# Mutating a minibinder against an Actinoplanes ATP-dependent DNA ligase

The binder covered a patch of the Actinoplanes ATP-dependent DNA ligase where strands bearing nonpolar side chains met loops rich in arginine and proline. Structures and outcomes alike were computed, so every statement about binding is a prediction.

Target sequence: MNEPPAVTEPAFVLHDHRKPRPHFDLRLEQDGVLRSWALPRGLPTDPARNRLAIAVPDHALDHLTYTDEHKFIADIGWWQPEDSNDRRLLFTLHGRGPARRYALIHTGGTSWLAHLTKDQPAA

Starting binder, 82 residues: QSPAELGKAALYSVIKPFTEKSPRAKELVNQMAKAIENADKKELIRVFKKFFKTIENMPGFNAELVEQILEYALLMVEYQNQ

Here is the predicted structure of the unmutated complex.
């Protein structure tokens, strides 16, 4: 690939926070910021069992690689939006392991559900 | 937004369907919101246990989701206490 730097794939990070309590933050680069959700139990691993995601304030892009003694990078890479509207983001995360497809479904206020889709990209 | 406001907003967002169906559930949610505002971890847990039992047989109940809202509320309480 020899494309110039004018367009890059949008980044994502999954931060693993240990303080003040264990939780995760998912951050998706969109429109020059990191759109962010707190996930008390992280991303779902079972299509039948959704997990809570709470929308939190956007972060600046330099937070993408931020770490400290209590905050670690659990996963990082790029993400591909697929089908989105005000209520639902459908997307694939391309991180350190196999690509994984999720939905974030807005349920009201700051509350969203994170869902692992049954259909997943081929390995 | 303060941790107290974030915790209360998340609590109300997730559990609103249960409070519309039960005055007792609504009263317990208000007590949990007060505990979050006061950064009172022990009171939050105490009232949550009552709330959980009140709603556990209602339509739409999902134990894992309801437990995760407690975990987020506790996170917000602990941010207040640091």
């Amino acid at each position: 690939m020899n494309e110039p730097p004018a367009v890059t794939e949008p980044a994502f990070v999954l931060h693993d926070h240990r303080k003040p309590r264990p939780h995760f933050d998912l951050r998706l680069e969109q429109d020059g910021v990191l759109r962010s959700w707190a996930l008390p139990r992280g991303l779902p691993t079972d299509p039948a069992r959704n997990r809570l995601a709470i929308a939190v304030p956007d972060h600046a892009l330099d937070h993408l690689t931020y770490t400290d003694e209590h905050k670690f990078i659990a996963d990082i890479g790029w993400w591909q939006p697929e089908d989105s509207n005000d209520r639902r983001l459908l997307f694939t995360l391309h991180g350190r392991g196999p690509a994984r497809r999720y939905a974030l479904i807005h349920t009201g206020g700051t509350s969203w559900l994170a869902h692992l889709t049954k259909d997943q990209p081929a390995a | 937004q303060s941790p107290a406001e974030l915790g209360k907003a998340a609590l109300y967002s997730v559990i609103k369907p249960f409070t519309e169906k039960s005055p007792r559930a609504k009263e317990l949610v208000n007590q949990m919101a007060k505990a979050i505002e006061n950064a009172d971890k022990k009171e939050l847990i105490r009232v949550f246990k009552k709330f959980f039992k009140t709603i556990e047989n209602m339509p739409g109940f999902n134990a894992e989701l309801v437990e995760q809202i407690l975990e987020y509320a506790l996170l917000m309480v602990e941010y207040q206490n640091q």

Binder helix 4 lay across the target's strand residues A38, L52, I54 and L113 and its loop residues P20, R21, R41 and R49. Binder helix 1 touched the target's I54, G109 and S111. Each trial mutated the best design so far and was compared with it.

## Trial 1: E64->K and L65->P

This helix 4 pair was predicted to destabilize the complex severely and was dropped. Binder E64 had formed a salt bridge with target R49, and binder L65 had rested against target L52 and L113. The variant could not be placed reliably. Lysine may have repelled R49, and proline may have distorted the helix, but the two effects were not separated.

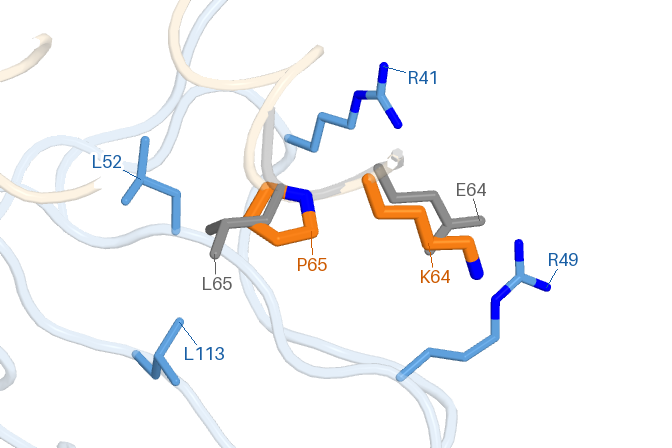
E64->K and L65->P overlaid on the earlier pose near target R49, L52 and L113, with old side chains gray, new ones orange and target residues blue. Here and below, any dashes link polar atoms that lie close in one sampled model; a bond that most other predictions lack is treated as absent in the text.

## Trial 2: E67->R and Y72->H

Computed binding fell steeply, and neither mutation was kept. On helix 4, E67 had paired with target R41, while Y72 had covered target A38 and I54. No dependable pose emerged. Either a positive charge facing R41 or a smaller, more polar ring on the nonpolar strands could have been responsible.

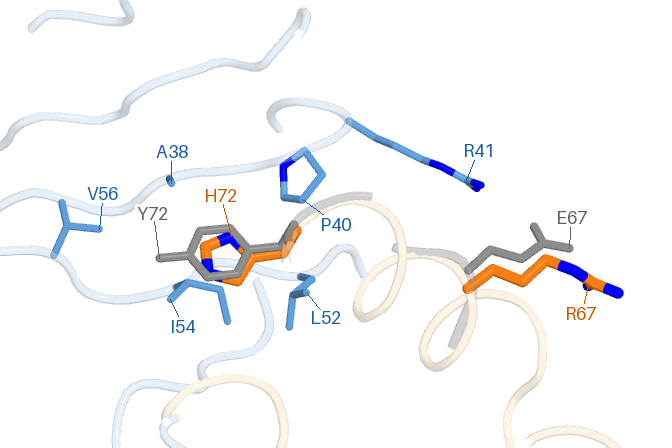
E67->R and Y72->H with target A38, R41 and I54.

## Trial 3: L74->Q

The mutation brought a large predicted loss and was discarded. Binder L74, on helix 4, had leaned against target R21, and with glutamine the binding geometry became uncertain. Arginine has a hydrocarbon stem beneath its charged tip, which leucine probably covered better than a polar amide could.

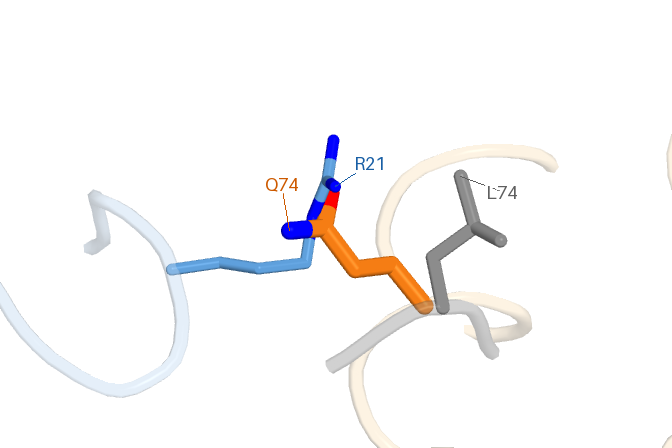
L74->Q overlaid on the earlier pose beside target R21.

## Trial 4: L65->S and L75->A

The variant scored far below the best design so far and was set aside. Binder L65 had contacted target L52 and L113, and L75, further along helix 4, had nestled among target P20, R21 and H23. The model found no convincing placement. Both replacements were smaller and probably gave up nonpolar contact, though the share of each was unknown.

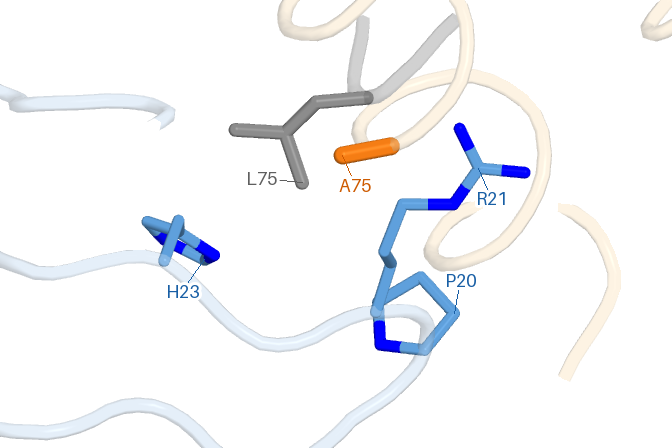
L75->A with target P20, R21 and H23.

## Trial 5: E71->D and E78->D

Computed binding stayed about level, and the glutamates were retained. Both shorter acids on helix 4 preserved their salt bridges, D71 with target R41 and D78 with target R21. D78 still touched target P20, and binder Y72 gained contact with target P40. The flexible arginines apparently accommodated the shorter reach.

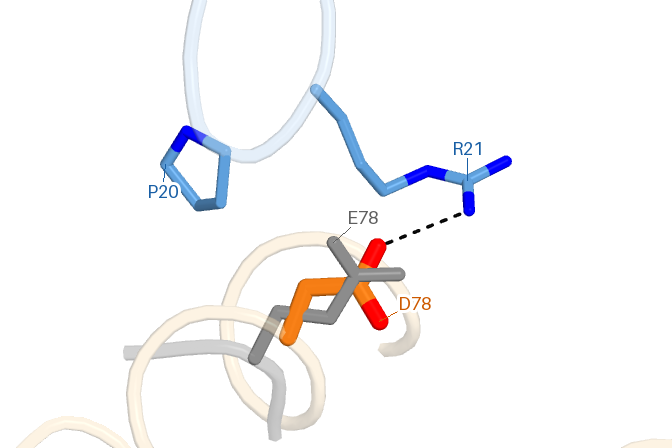
E78->D with target P20 and R21.

## Trial 6: Q68->F

Phenylalanine was expected to hurt badly and was not adopted. Binder Q68, on helix 4, had lain against target R41 and L52 and hydrogen-bonded to the backbone of L52. The variant had no trustworthy pose. A phenyl ring cannot replace an amide's hydrogen bond, which may have left that backbone without a partner.

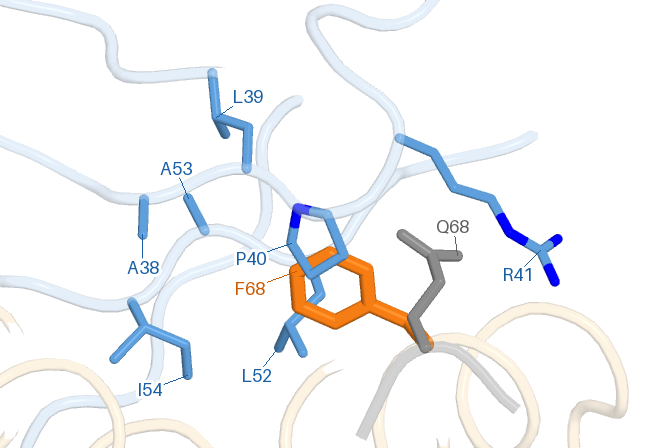
Q68->F overlaid on the earlier pose near target P40, R41 and L52.

## Trial 7: Y72->F

This mutation was predicted to stabilize the complex, and the variant became the best design so far. Binder F72 covered target A38 and I54 just as tyrosine had, so the contacts alone did not explain the gain. Removing the hydroxyl may have avoided the cost of burying a polar group against nonpolar side chains.

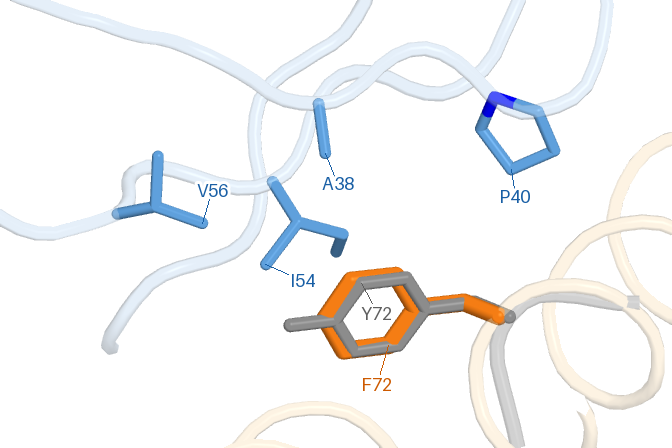
Y72->F with target A38, P40, I54 and V56.

## Trial 8: Q68->I

A large predicted loss followed, so glutamine stayed. Its contacts with target R41 and L52 gave way to an unresolved binding mode. Isoleucine is smaller than phenylalanine but equally unable to hydrogen-bond through its side chain, which suggested that ring bulk alone had not been the problem at binder position 68.

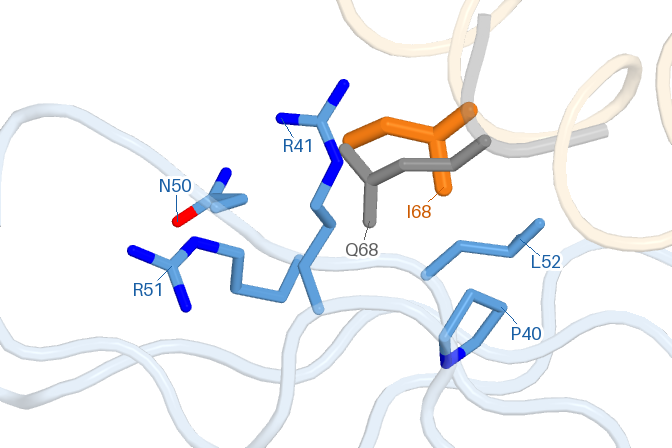
Q68->I with target R41, R51 and L52.

## Trial 9: L75->F

Computed binding went down sharply, and the mutation was rejected. Binder L75 had fitted against target P20, R21 and H23, whereas the phenylalanine variant could not be positioned with confidence. Since both side chains are nonpolar, shape was the likelier cause, with the rigid ring perhaps fitting this niche poorly.

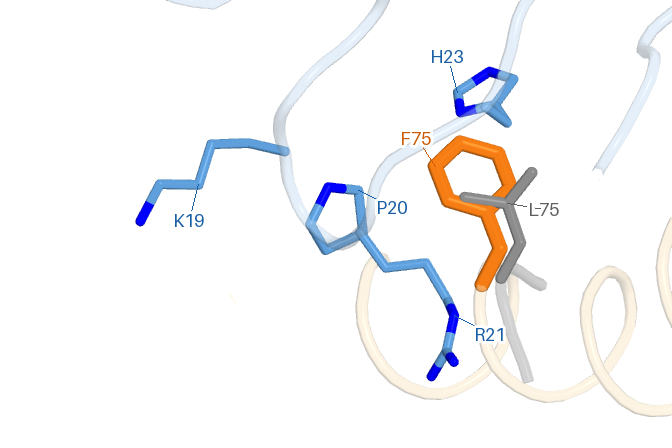
L75->F with target P20, R21 and H23.

## Trial 10: E78->Q

The predicted effect was neutral, and the mutation was not carried forward. Binder Q78 still lay against target P20 and R21, but traded the salt bridge for hydrogen bonds to R21 and the backbone of P20. Together with the earlier aspartate, this suggested that polar contact sufficed here, with or without a charge.

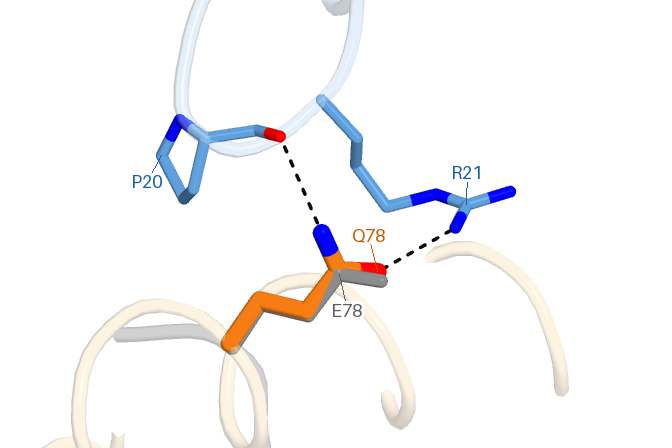
E78->Q with target P20 and R21.

## Trial 11: E67->M and L75->R

The pair scored far below the best design so far and was abandoned. No reliable complex was obtained. Methionine could not reproduce the salt bridge from binder E67 to target R41, and arginine put a long, charged side chain where L75 had met target P20, R21 and H23. Either could have caused the predicted loss.

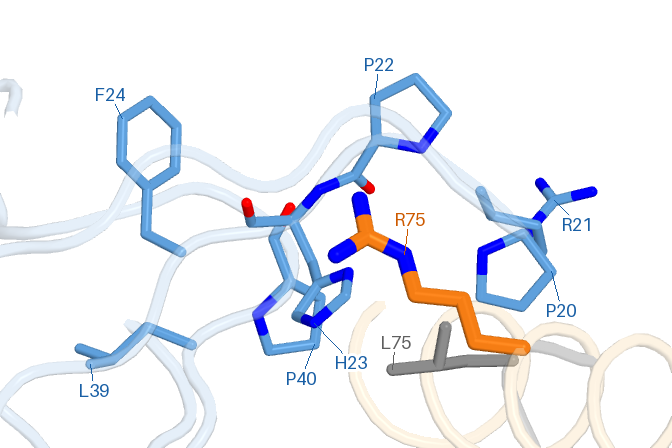
L75->R overlaid on the earlier pose near target P20, R21 and H23.

## Trial 12: Q68->Y

Tyrosine was predicted to destabilize the complex strongly and was not kept. The binder's placement was again doubtful. Tyrosine can hydrogen-bond, but its hydroxyl sits at the far end of a rigid ring and probably could not meet the target's L52 backbone as glutamine had.

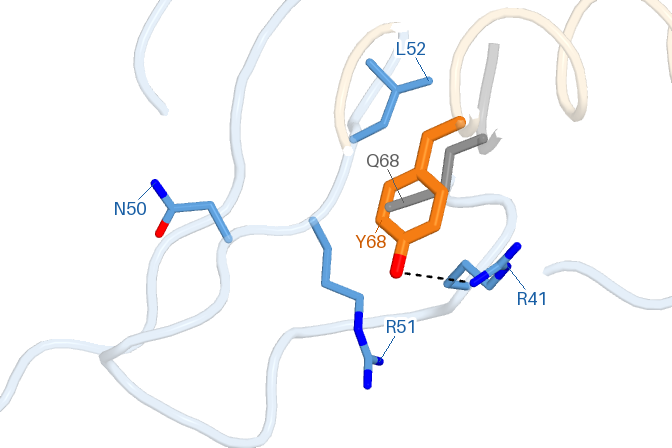
Q68->Y with target R41, R51 and L52.

## Trial 13: A9->L

Computed binding was essentially unchanged, and alanine remained. Binder position 9, on helix 1, only grazed target T110 with either side chain. The added bulk apparently found little to cover at this edge of the interface.

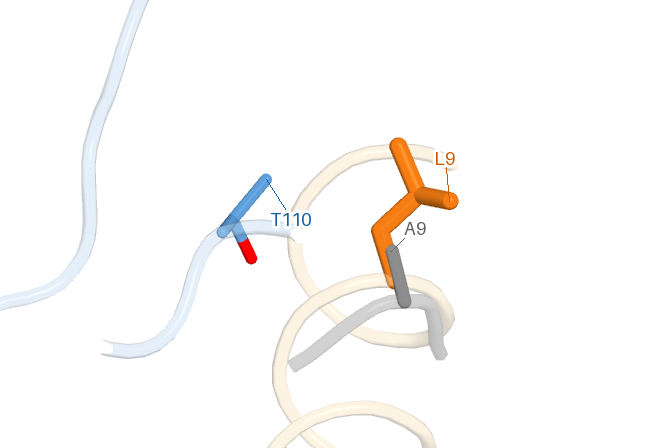
A9->L beside target T110.

## Trial 14: Y79->K

The mutation gave a predicted gain and joined F72 in the best design so far. Near the end of helix 4, K79 lay against target P20 as tyrosine had. Binder S13 recovered contacts with target G109 and S111 that the starting design had also shown. Lysine formed no salt bridge, so a slight resettling of the binder may have been responsible, although the local contacts left the cause unclear.

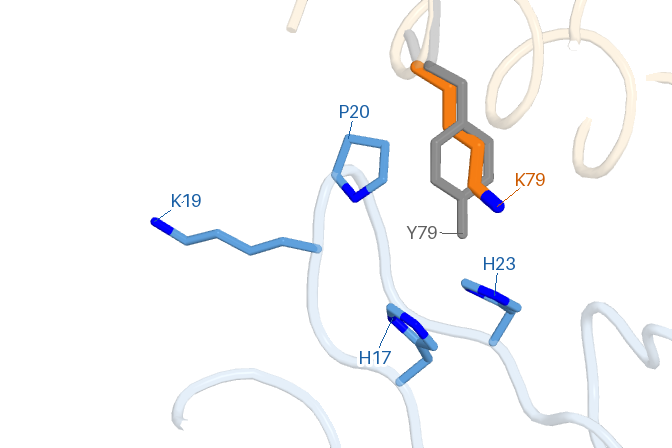
Y79->K with target H17, K19, P20 and H23.

## Trial 15: V14->F and E71->R

Computed binding went up, and both mutations were carried forward. On helix 1, F14 touched target L52 as valine had, but with a larger nonpolar surface. On helix 4, R71 gave up the salt bridge to target R41, lay alongside that residue and hydrogen-bonded to the backbone of target P22 and P40. Binder S13 also reached target T110, and Q68 reached target P40 and R51.

The new arginine sat near the like charges of target R21 and R41. Backbone hydrogen bonds or fuller packing may have outweighed that repulsion, but neither mutation was tested alone.

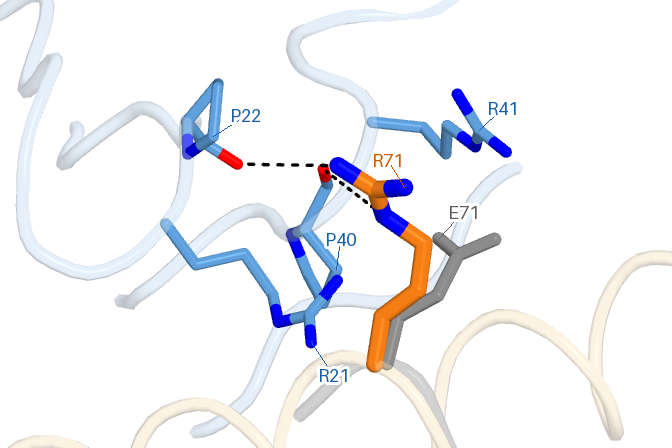
E71->R with target R21, P22, P40 and R41.

## Trial 16: E67->P and L74->A

These mutations were expected to hurt greatly and were discarded. Binder E67 had paired with target R41, and L74 had covered part of target R21, but the variant yielded no credible pose. Proline removed the charge and may have kinked helix 4, while alanine offered less nonpolar surface. Their contributions could not be distinguished.

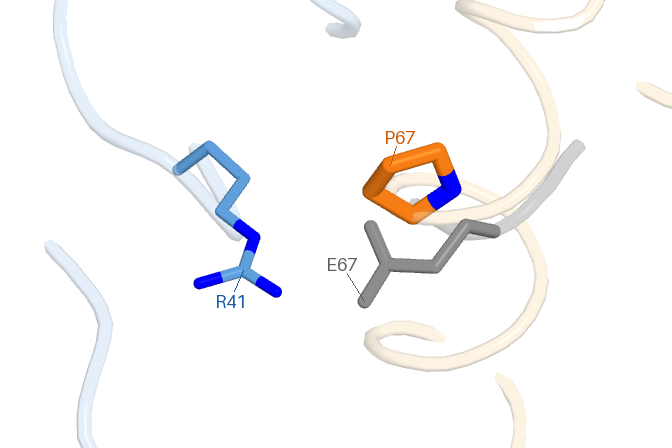
E67->P overlaid on the earlier pose beside target R41.

## The final design and what the target favors

The best design overall came from trial 15 and carried V14->F, E71->R, Y72->F and Y79->K. Its modeled interface was confident, and its predicted binding was far above that of the starting design.

Final binder: QSPAELGKAALYSFIKPFTEKSPRAKELVNQMAKAIENADKKELIRVFKKFFKTIENMPGFNAELVEQILRFALLMVEKQNQ

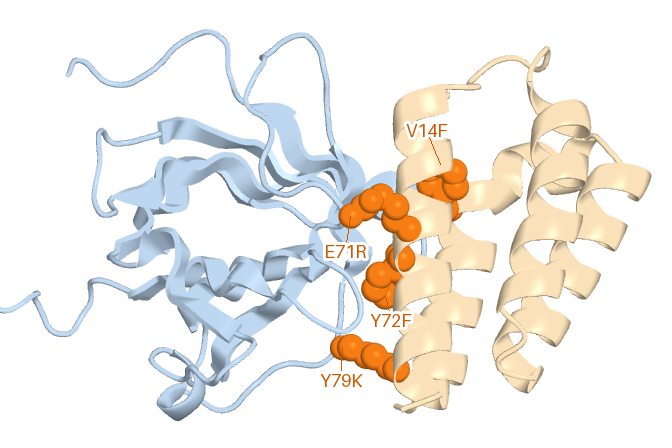
The final complex, with the target pale blue, the binder pale orange and side chains differing from the start as orange spheres.

The predictions favored an interface carried mainly by helix 4, with nonpolar side chains over the target's strands. Binder F72 suited target A38 and I54 better than tyrosine did, while F14, L65 and I69 gathered around target L52. Binder position 68 called for glutamine, probably for its hydrogen bond to the L52 backbone. Leucine was preferred at binder positions 74 and 75, against target R21 and the neighboring P20 and H23.

Charge preferences depended on position. Binder E64 and E67 paired with target R49 and R41 and appeared worth keeping, although they were only ever changed alongside other residues. Position 78 accepted an acid or an amide, lysine was favored over tyrosine at 79, and arginine at 71 reached the target's loop backbone in a design that also carried F14.

The predictions argued against aromatic or branched nonpolar replacements for binder Q68, glutamine at 74 and phenylalanine at 75. On the weaker evidence of paired mutations, they also discouraged shrinking the contacting leucines, removing the acids at 64 and 67, and placing proline in helix 4.